Side-chain swaps in a nanobody against a cupin type-2 domain-containing protein

The target was a cupin type-2 domain-containing protein with this sequence: MTYVHSRGEILVGKIIHYTQVPRVPVTNAHKTWIRVLISKDDGAITYIMRIFEIEPEGYIPRHKHPWEHEIFVLEGEGLITMDEEEHMVRAGMAVFIPPNVLHSYRNVGDGVWKFICTIPLFPTAPEEGK

The starting binder was a nanobody, numbered here sequentially along its chain: QVQLQESGGGLVQSGGSLRLSCAASRNILGTPSMGWYRQAPGNQRELVASIDREGDTEYVDSVKGRFTISRDIAENTVYLQMNSLNPEDTAVYYCKGVSADIFRVYFYWGKGTQVTVSS

Computed backbone of the complex, before any changes:
Amino acid sequence: MTYVHSRGEILVGKIIHYTQVPRVPVTNAHKTWIRVLISKDDGAITYIMRIFEIEPEGYIPRHKHPWEHEIFVLEGEGLITMDEEEHMVRAGMAVFIPPNVLHSYRNVGDGVWKFICTIPLFPTAPEEGK
Amino acid sequence: QVQLQESGGGLVQSGGSLRLSCAASRNILGTPSMGWYRQAPGNQRELVASIDREGDTEYVDSVKGRFTISRDIAENTVYLQMNSLNPEDTAVYYCKGVSADIFRVYFYWGKGTQVTVSS
């Protein structure tokens, strides 16, 4: 593990430019990538900080889950749907998506839509069946 | 559940070459992004190279032109060809896989393989 102890835990902070974190395509989404900036691997115990990058015409389909999102839009613009309400958001806006609210994301602009998304850590469950 | 196993490390003279391999123990659903990280004594683990689902690659500046990441999807294997090695490349090299869906991000780490470059 990169920042997690095997014989001694790493308790040093972390400073990186987000572009140094490789982006990962998001399965079941379209033209959407995620960079996990700060997570349990870094010693975080409360939150996971991620950046989403959604290309023009990209989207994350409707879904819900029992945790909230705290979002800050870094660049570009997009449409966030919460239940049946559509909200246009753009750089500089903060968004709170409550737990269990059905939501989706769609890039309706001409450039890449980037936003920070912070979610809570949950107690570790067995990794997908193990 | 999924384990990554590195191989190909060892001792090499400065200027030499090594090829690291990273094999997945099980079928990794999706075609995750893969990367090589390294950790020298006293340093934080750092990214060396990555390759995404589409085959697009990224490298840290210190290895550009010397290292090449590639993957064989059919064999569930990722490679790191390391040429023109110098003593500053000495480290434990780790393979990492990352996949994500709309709910979760999944991390897979290997146990690491030692690369030692003698002057």
């Amino acid at each position: 593990m990169t920042y997690v102890h095997s014989r001694g835990e790493i308790l040093v902070g972390k400073i990186i430019h987000y572009t140094q974190v490789p982006r990962v395509p998001v399965t079941n989404a379209h033209k959407t990538w995620i960079r996990v900036l700060i997570s349990k691997d870094d010693g975080a115990i409360t939150y996971i900080m991620r950046i989403f990058e959604i290309e023009p015409e990209g989207y994350i389909p409707r879904h819900k889950h029992p945790w909230e999102h705290e979002i800050f839009v870094l660049e570009g613009e997009g449409l966030i749907t919460m239940d049946e309400e559509e909200h246009m958001v753009r750089a500089g806006m903060a968004v709170f998506i409550p737990p269990n609210v059905l939501h989706s994301y769609r890039n309706v602009g001409d450039g890449v839509w980037k936003f920070i998304c912070t979610i809570p850590l949950f107690p570790t469950a067995p990794e997908e069946g193990k | 559940q999924v384990q990554l196993q590195e191989s190909g490390g060892g001792l090499v003279q400065s200027g030499g070459s090594l090829r690291l391999s990273c094999a997945a123990s099980r079928n990794i659903l999706g075609t995750p992004s893969m990367g090589w990280y390294r950790q020298a004594p006293g340093n934080q683990r750092e990214l060396v190279a990555s390759i995404d689902r589409e085959g697009d690659t990224e490298y840290v500046d210190s290895v550009k032109g010397r290292f090449t990441i590639s993957r064989d999807i059919a064999e569930n294997t990722v490679y790191l060809q390391m040429n023109s090695l110098n003593p500053e490349d000495t480290a434990v090299y780790y393979c990492k896989g990352v996949s994500a869906d709309i709910f979760r991000v999944y991390f897979y780490w290997g146990k690491g393989t030692q690369v030692t470059v003698s002057s």

All structures and outcomes below were computed by structure prediction, and none was measured in an assay.

The first design carried Y106D in CDR3, and binding was predicted to improve over the starting nanobody. The tyrosine had rested against target E128, whereas the aspartate had no lasting contact with the target. Elsewhere, binder S33 in CDR1 came to lie against target V24. The aromatic ring was evidently dispensable, and its removal may have let the loops settle differently. This design became the running best.

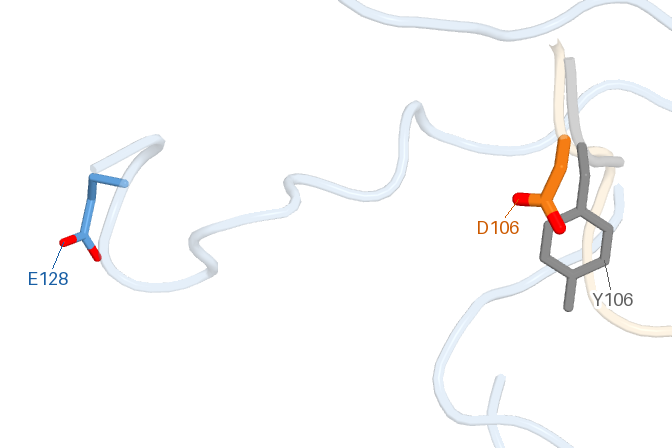
Y106D is shown with target E128, with the old side chain in gray, the new one in orange and target residues in blue. Here and below, any dashes link polar atoms that lie close in one sampled model; the text goes by what most predictions agree on, which may be fewer bonds.

The next design paired S50G in CDR2 with V105I in CDR3. In a word, the prediction was worse. The longer isoleucine kept the valine's contact with target V36 and also reached I34, but glycine, having no side chain, gave up the serine's contact with target P22. That loss or crowding by the isoleucine could have been responsible, and neither swap was kept.

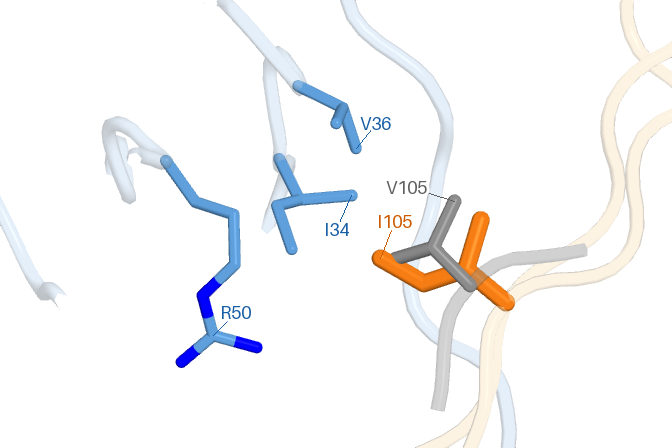
V105I is shown with target I34, V36 and R50.

The variant with S33V in CDR1 and A100W in CDR3 was predicted to bind far more weakly than the running best. Binder S33 had touched target V24, and the backbone of binder A100 had been hydrogen-bonded to target T27. After the swaps, the nanobody could not be placed on the target with confidence, so no new contacts could be read. Added bulk at a close approach between the chains was a plausible cause, although the two effects could not be separated. Both swaps were dropped.

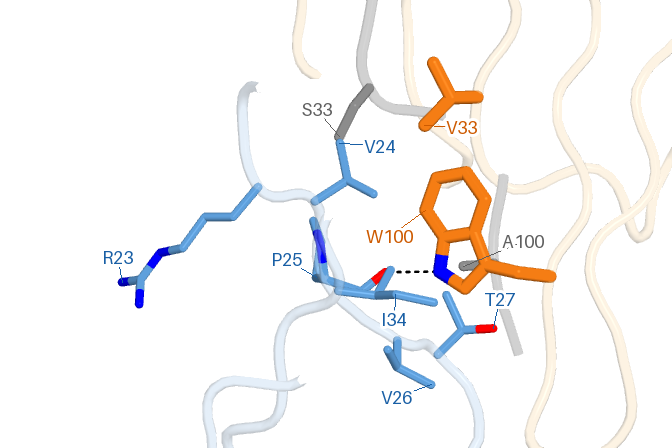
A100W and S33V are shown with target R23, V24, P25, V26, T27 and I34.

The sequence containing P32N in CDR1 was predicted to bind the target more tightly. Neither the proline nor the asparagine held a steady contact in these models. The gains appeared in CDR2, where binder D52 met target P25 and binder R53 formed a hydrogen bond to target T27. Proline restricts the backbone, so replacing it may have allowed the neighboring loops to fit this stretch more closely. P32N joined Y106D in the running best.

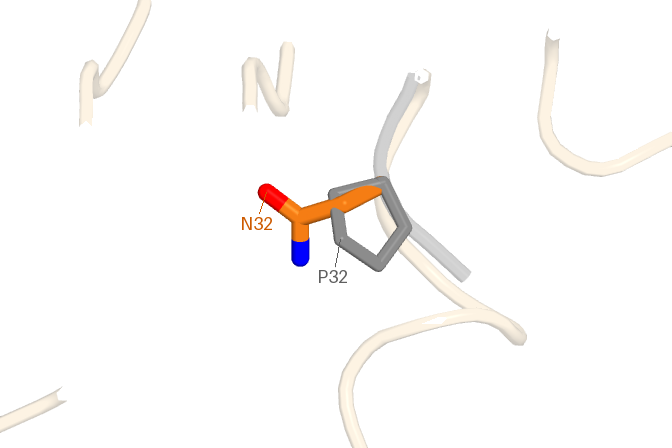
P32N is shown with no target residue close enough to be drawn.

With S33Y in CDR1 and D101N in CDR3, modelled binding deteriorated versus the running best. The tyrosine kept the serine's contact with target V24 and extended to P22, while the asparagine only grazed target V26, T27 and N28, where the aspartate had sat against T27. Binder S50 lost its contact with target P22, and binder R53 lost its hydrogen bond to T27. The large ring may have displaced its neighbors, but this design alone could not assign the loss to either swap. Neither was retained.

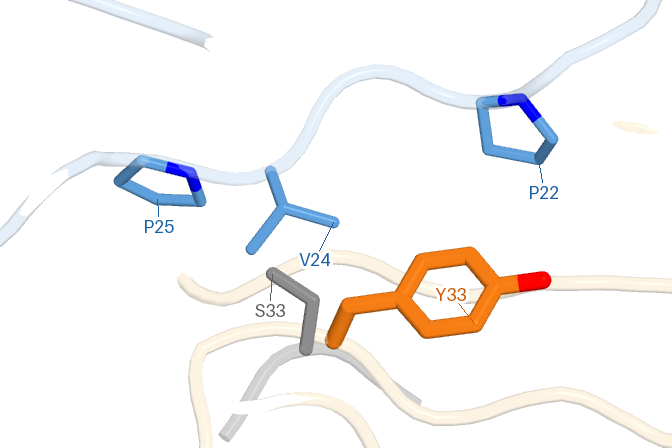
S33Y is shown with target P22, V24 and P25.

For T31I in CDR1 together with S99V in CDR3, the computed verdict was much better. Neither position made a persistent target contact before or after. However, binder N32 now formed hydrogen bonds to the backbone of target P25 and to T27, and binder E58 came against target P22. Both swaps replaced a small hydroxyl-bearing side chain with a branched hydrophobic one, which may have steadied the loops in a shape that suited the target. Their separate contributions remained unknown, and both were carried into the running best.

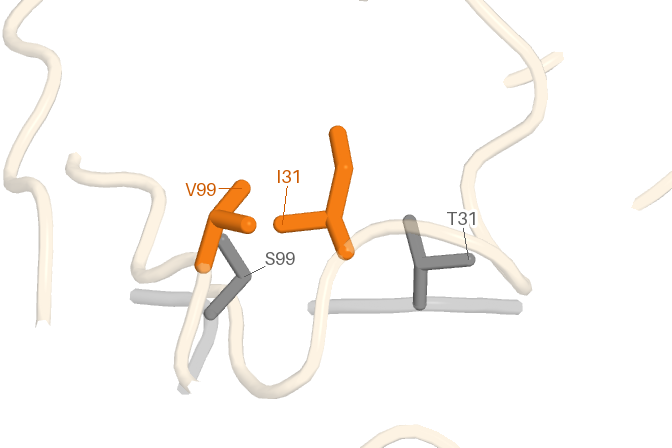
T31I and S99V are shown with no target residue close enough to be drawn.

The variant with D101N alone and the running best were predicted to bind about equally well. The aspartate's contact with target T27 gave way to a light brush against V26 and T27, and binder I102 lost touch with target N28. The negative charge therefore seemed unnecessary. This also pointed to S33Y as the likelier cause of the earlier paired loss, although the background had since changed. The aspartate stayed.

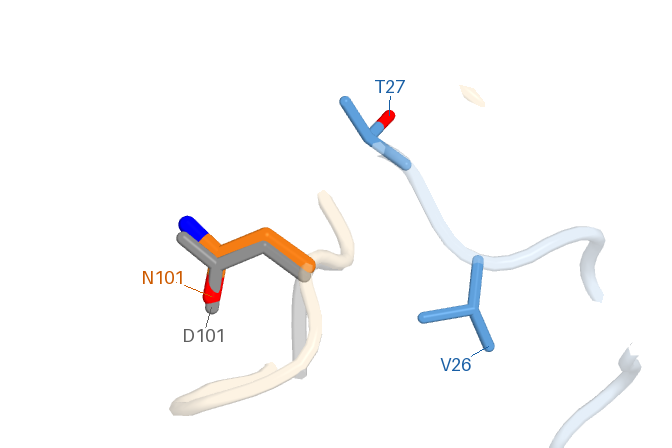
D101N is shown with target V26 and T27.

The sequence containing I102W in CDR3 was predicted to bind more loosely. Tryptophan kept the isoleucine's contacts with target N28, I60 and H63 and added P61 and P126. Binder D101 also gained a contact and a hydrogen bond with target N28, but binder F103 lost its contact with target H63. The broad ring may have covered more surface at the expense of its neighbor's fit, and the swap was rejected.

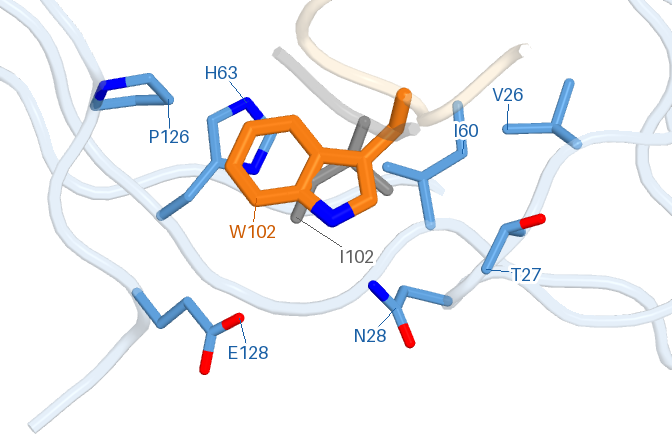
I102W is shown with target V26, T27, N28, I60, H63, P126 and E128.

With F103Y in CDR3, predicted binding held steady versus the running best. The phenylalanine had lain against target H63, H65 and P126, and the tyrosine kept the histidines but not the proline. Either ring appeared to suit the histidines, and the added hydroxyl found no hydrogen-bond partner on the target. Phenylalanine was retained.

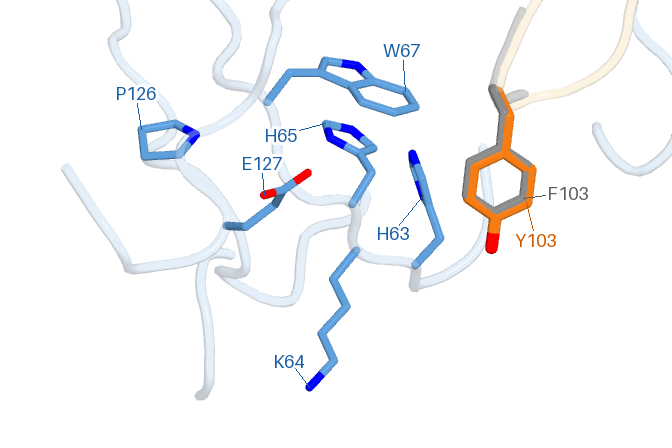
F103Y is shown with target H63, K64, H65, W67, P126 and E127.

The one-word prediction for S33I was worse. Isoleucine touched target V24 just as serine had, while binder E58 lost its contact with target P22. A hydrophobic side chain might seem a natural partner for valine, but every design that enlarged binder position 33, whether to valine, tyrosine or isoleucine, had fared worse. This suggested limited room, although only the isoleucine was tested alone. The serine stayed.

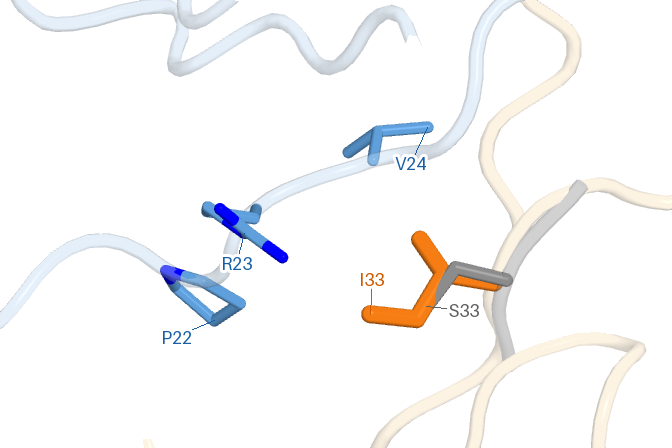
S33I is shown with target P22, R23 and V24.

Set against the running best, the A100I variant was predicted to bind far more weakly. The backbone hydrogen bonds to target T27 survived, and the isoleucine added contacts with target V24, V26 and I34. At the same time, binder I102 lost target N28 and binder V105 lost target I34. The larger side chain may have acted as a wedge that shifted the rest of CDR3, a reading consistent with the earlier design containing A100W. Alanine was kept.

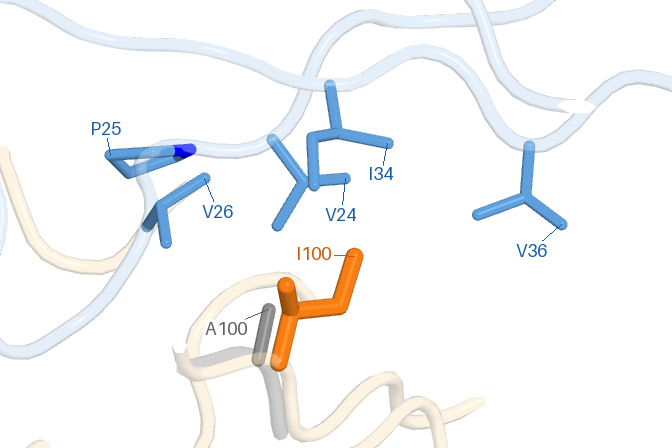
A100I is shown with target V24, P25, V26, I34 and V36.

The sequence containing E54Y and D56N, both in CDR2, was predicted to bind with essentially unchanged tightness. Neither acidic residue had been in steady contact with the target. The tyrosine reached target P25, while the asparagine remained without a partner. Aromatic rings often stack well against proline, but this contact brought no evident benefit, and the pair was not adopted.

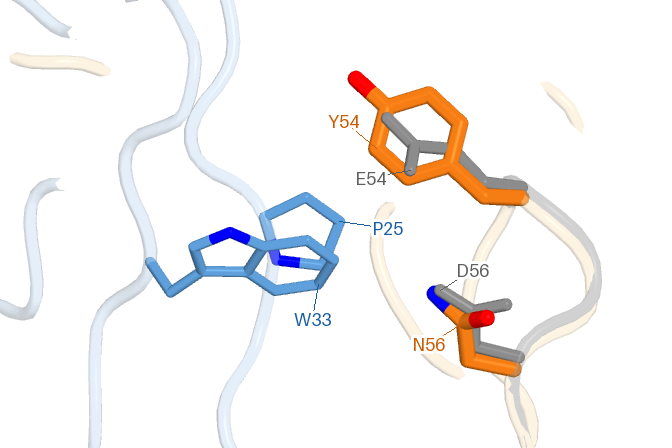
E54Y and D56N are shown with target P25 and W33.

With N32R, computed binding deteriorated sharply versus the running best. Arginine preserved the asparagine's contact with target V24 and its hydrogen bond to T27, but not the bond to the backbone of P25. Binder R53 also lost its hydrogen bond to target T27, and a new contact between binder W109 and target D41 did not compensate. Arginine can donate hydrogen bonds, but it was probably too long to do so in the asparagine's geometry. The swap was discarded.

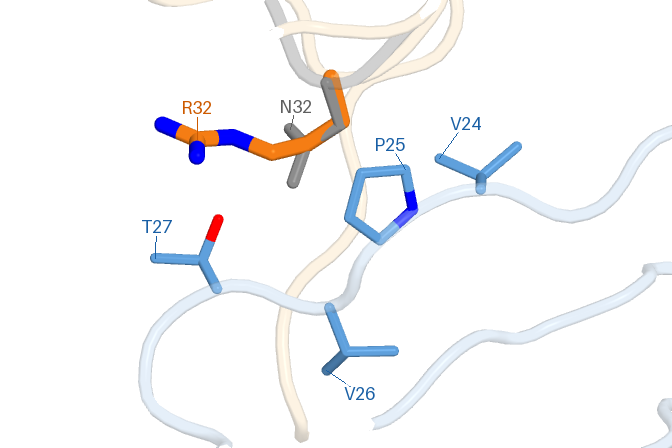
N32R is shown with target V24, P25, V26 and T27.

Summed up in a word, the prediction for D56N alone was neutral. Neither aspartate nor asparagine engaged the target in any lasting way, so the charge at this CDR2 position appeared to matter little. The running best was unchanged.

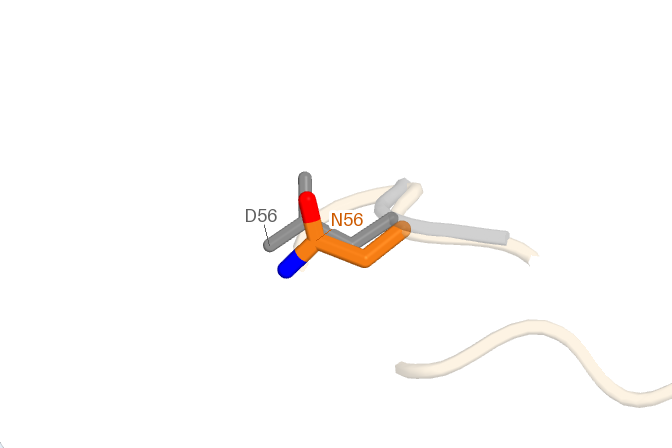
D56N is shown with no target residue close enough to be drawn.

The variant with E54Y alone was predicted to bind about as well as the running best. The tyrosine again rested on target P25, where the glutamate had made no regular contact. With both swaps neutral separately, the paired result was unlikely to have hidden a gain cancelled by a loss. The glutamate stayed.

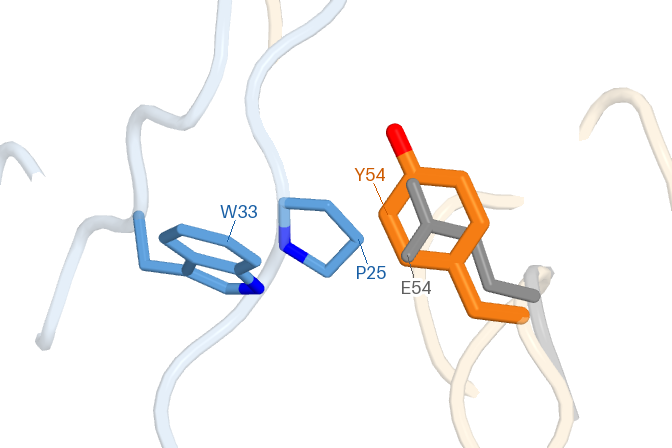
E54Y is shown with target P25 and W33.

The sequence containing N32D was predicted to bind the target more loosely. Aspartate kept the hydrogen bond to target T27 but lost the contact with V24 and the bond to the backbone of P25, which binder R53 took up instead. Aspartate matches asparagine in size but lacks the amide that can donate to a backbone carbonyl. Since arginine had lost the same bond, the position seemed to need both a donor and a short reach. Asparagine was retained.

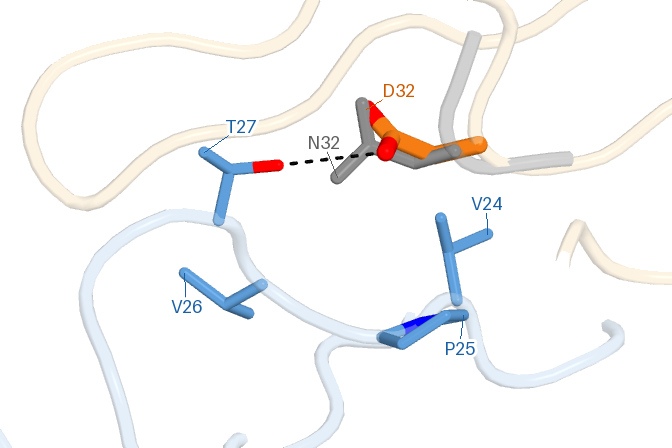
N32D is shown with target V24, P25, V26 and T27.

With R53K in CDR2, modelled binding stayed level with the running best. Lysine reproduced both the arginine's contact with target P25 and its hydrogen bond to T27. A long side chain ending in a positively charged donor appeared sufficient in either form, and the arginine was left in place.

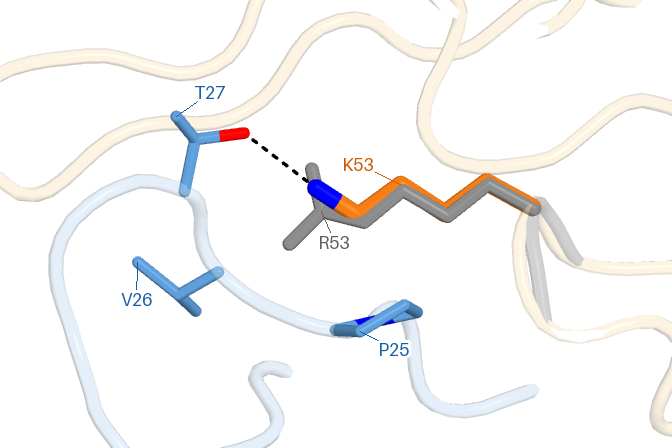
R53K is shown with target P25, V26 and T27.

For R104Y in CDR3, the computed verdict was neutral. The arginine had only skimmed target A125, and the tyrosine made no stable contact. The position seemed to contribute little to the interface, and the swap was not carried forward.

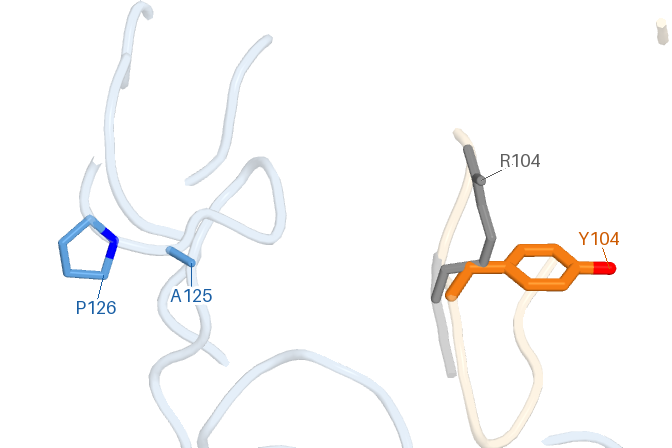
R104Y is shown with target A125 and P126.

The best design overall carried T31I, P32N, S99V and Y106D. It was predicted to bind far better than the starting nanobody, with a confidently modelled interface, and had this sequence: QVQLQESGGGLVQSGGSLRLSCAASRNILGINSMGWYRQAPGNQRELVASIDREGDTEYVDSVKGRFTISRDIAENTVYLQMNSLNPEDTAVYYCKGVVADIFRVDFYWGKGTQVTVSS

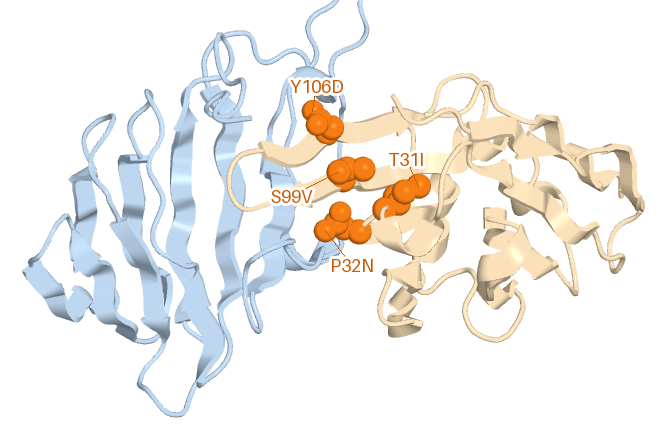
The whole final complex is shown with the target in pale blue, the binder in pale orange and the side chains that differ from the start as orange spheres.

Taken together, the predictions favored a close fit to the target loop from P22 to N28. Target T27 was its polar anchor, hydrogen-bonding to binder N32, R53 and the backbone of A100. Binder position 32 did best with asparagine, which also bonded to the backbone of target P25, while position 53 accepted arginine or lysine. Small residues were favored at binder positions 33 and 100, namely serine and alanine. Binder L47 and E58 covered target P22, V98 lay against V24, and D52 against P25.

Beyond that loop, the predictions favored isoleucine over tryptophan at binder position 102, against target N28, I60 and H63, and accepted phenylalanine or tyrosine at 103, against H63 and H65. Hydrophobic binder residues V105 and F107 covered the target's I34 and V36 patch, and framework W109 hydrogen-bonded to target D41, although F107 and W109 were never varied. Away from direct contact, the models preferred aspartate at binder position 106 and the combination of I31 and V99, and were largely indifferent to the swaps tried at 54, 56 and 104. They argued against added bulk at binder positions 33, 100 and 102, and against arginine or aspartate at 32. Extra contacts from a larger side chain tended to be unfavorable when neighboring residues lost theirs.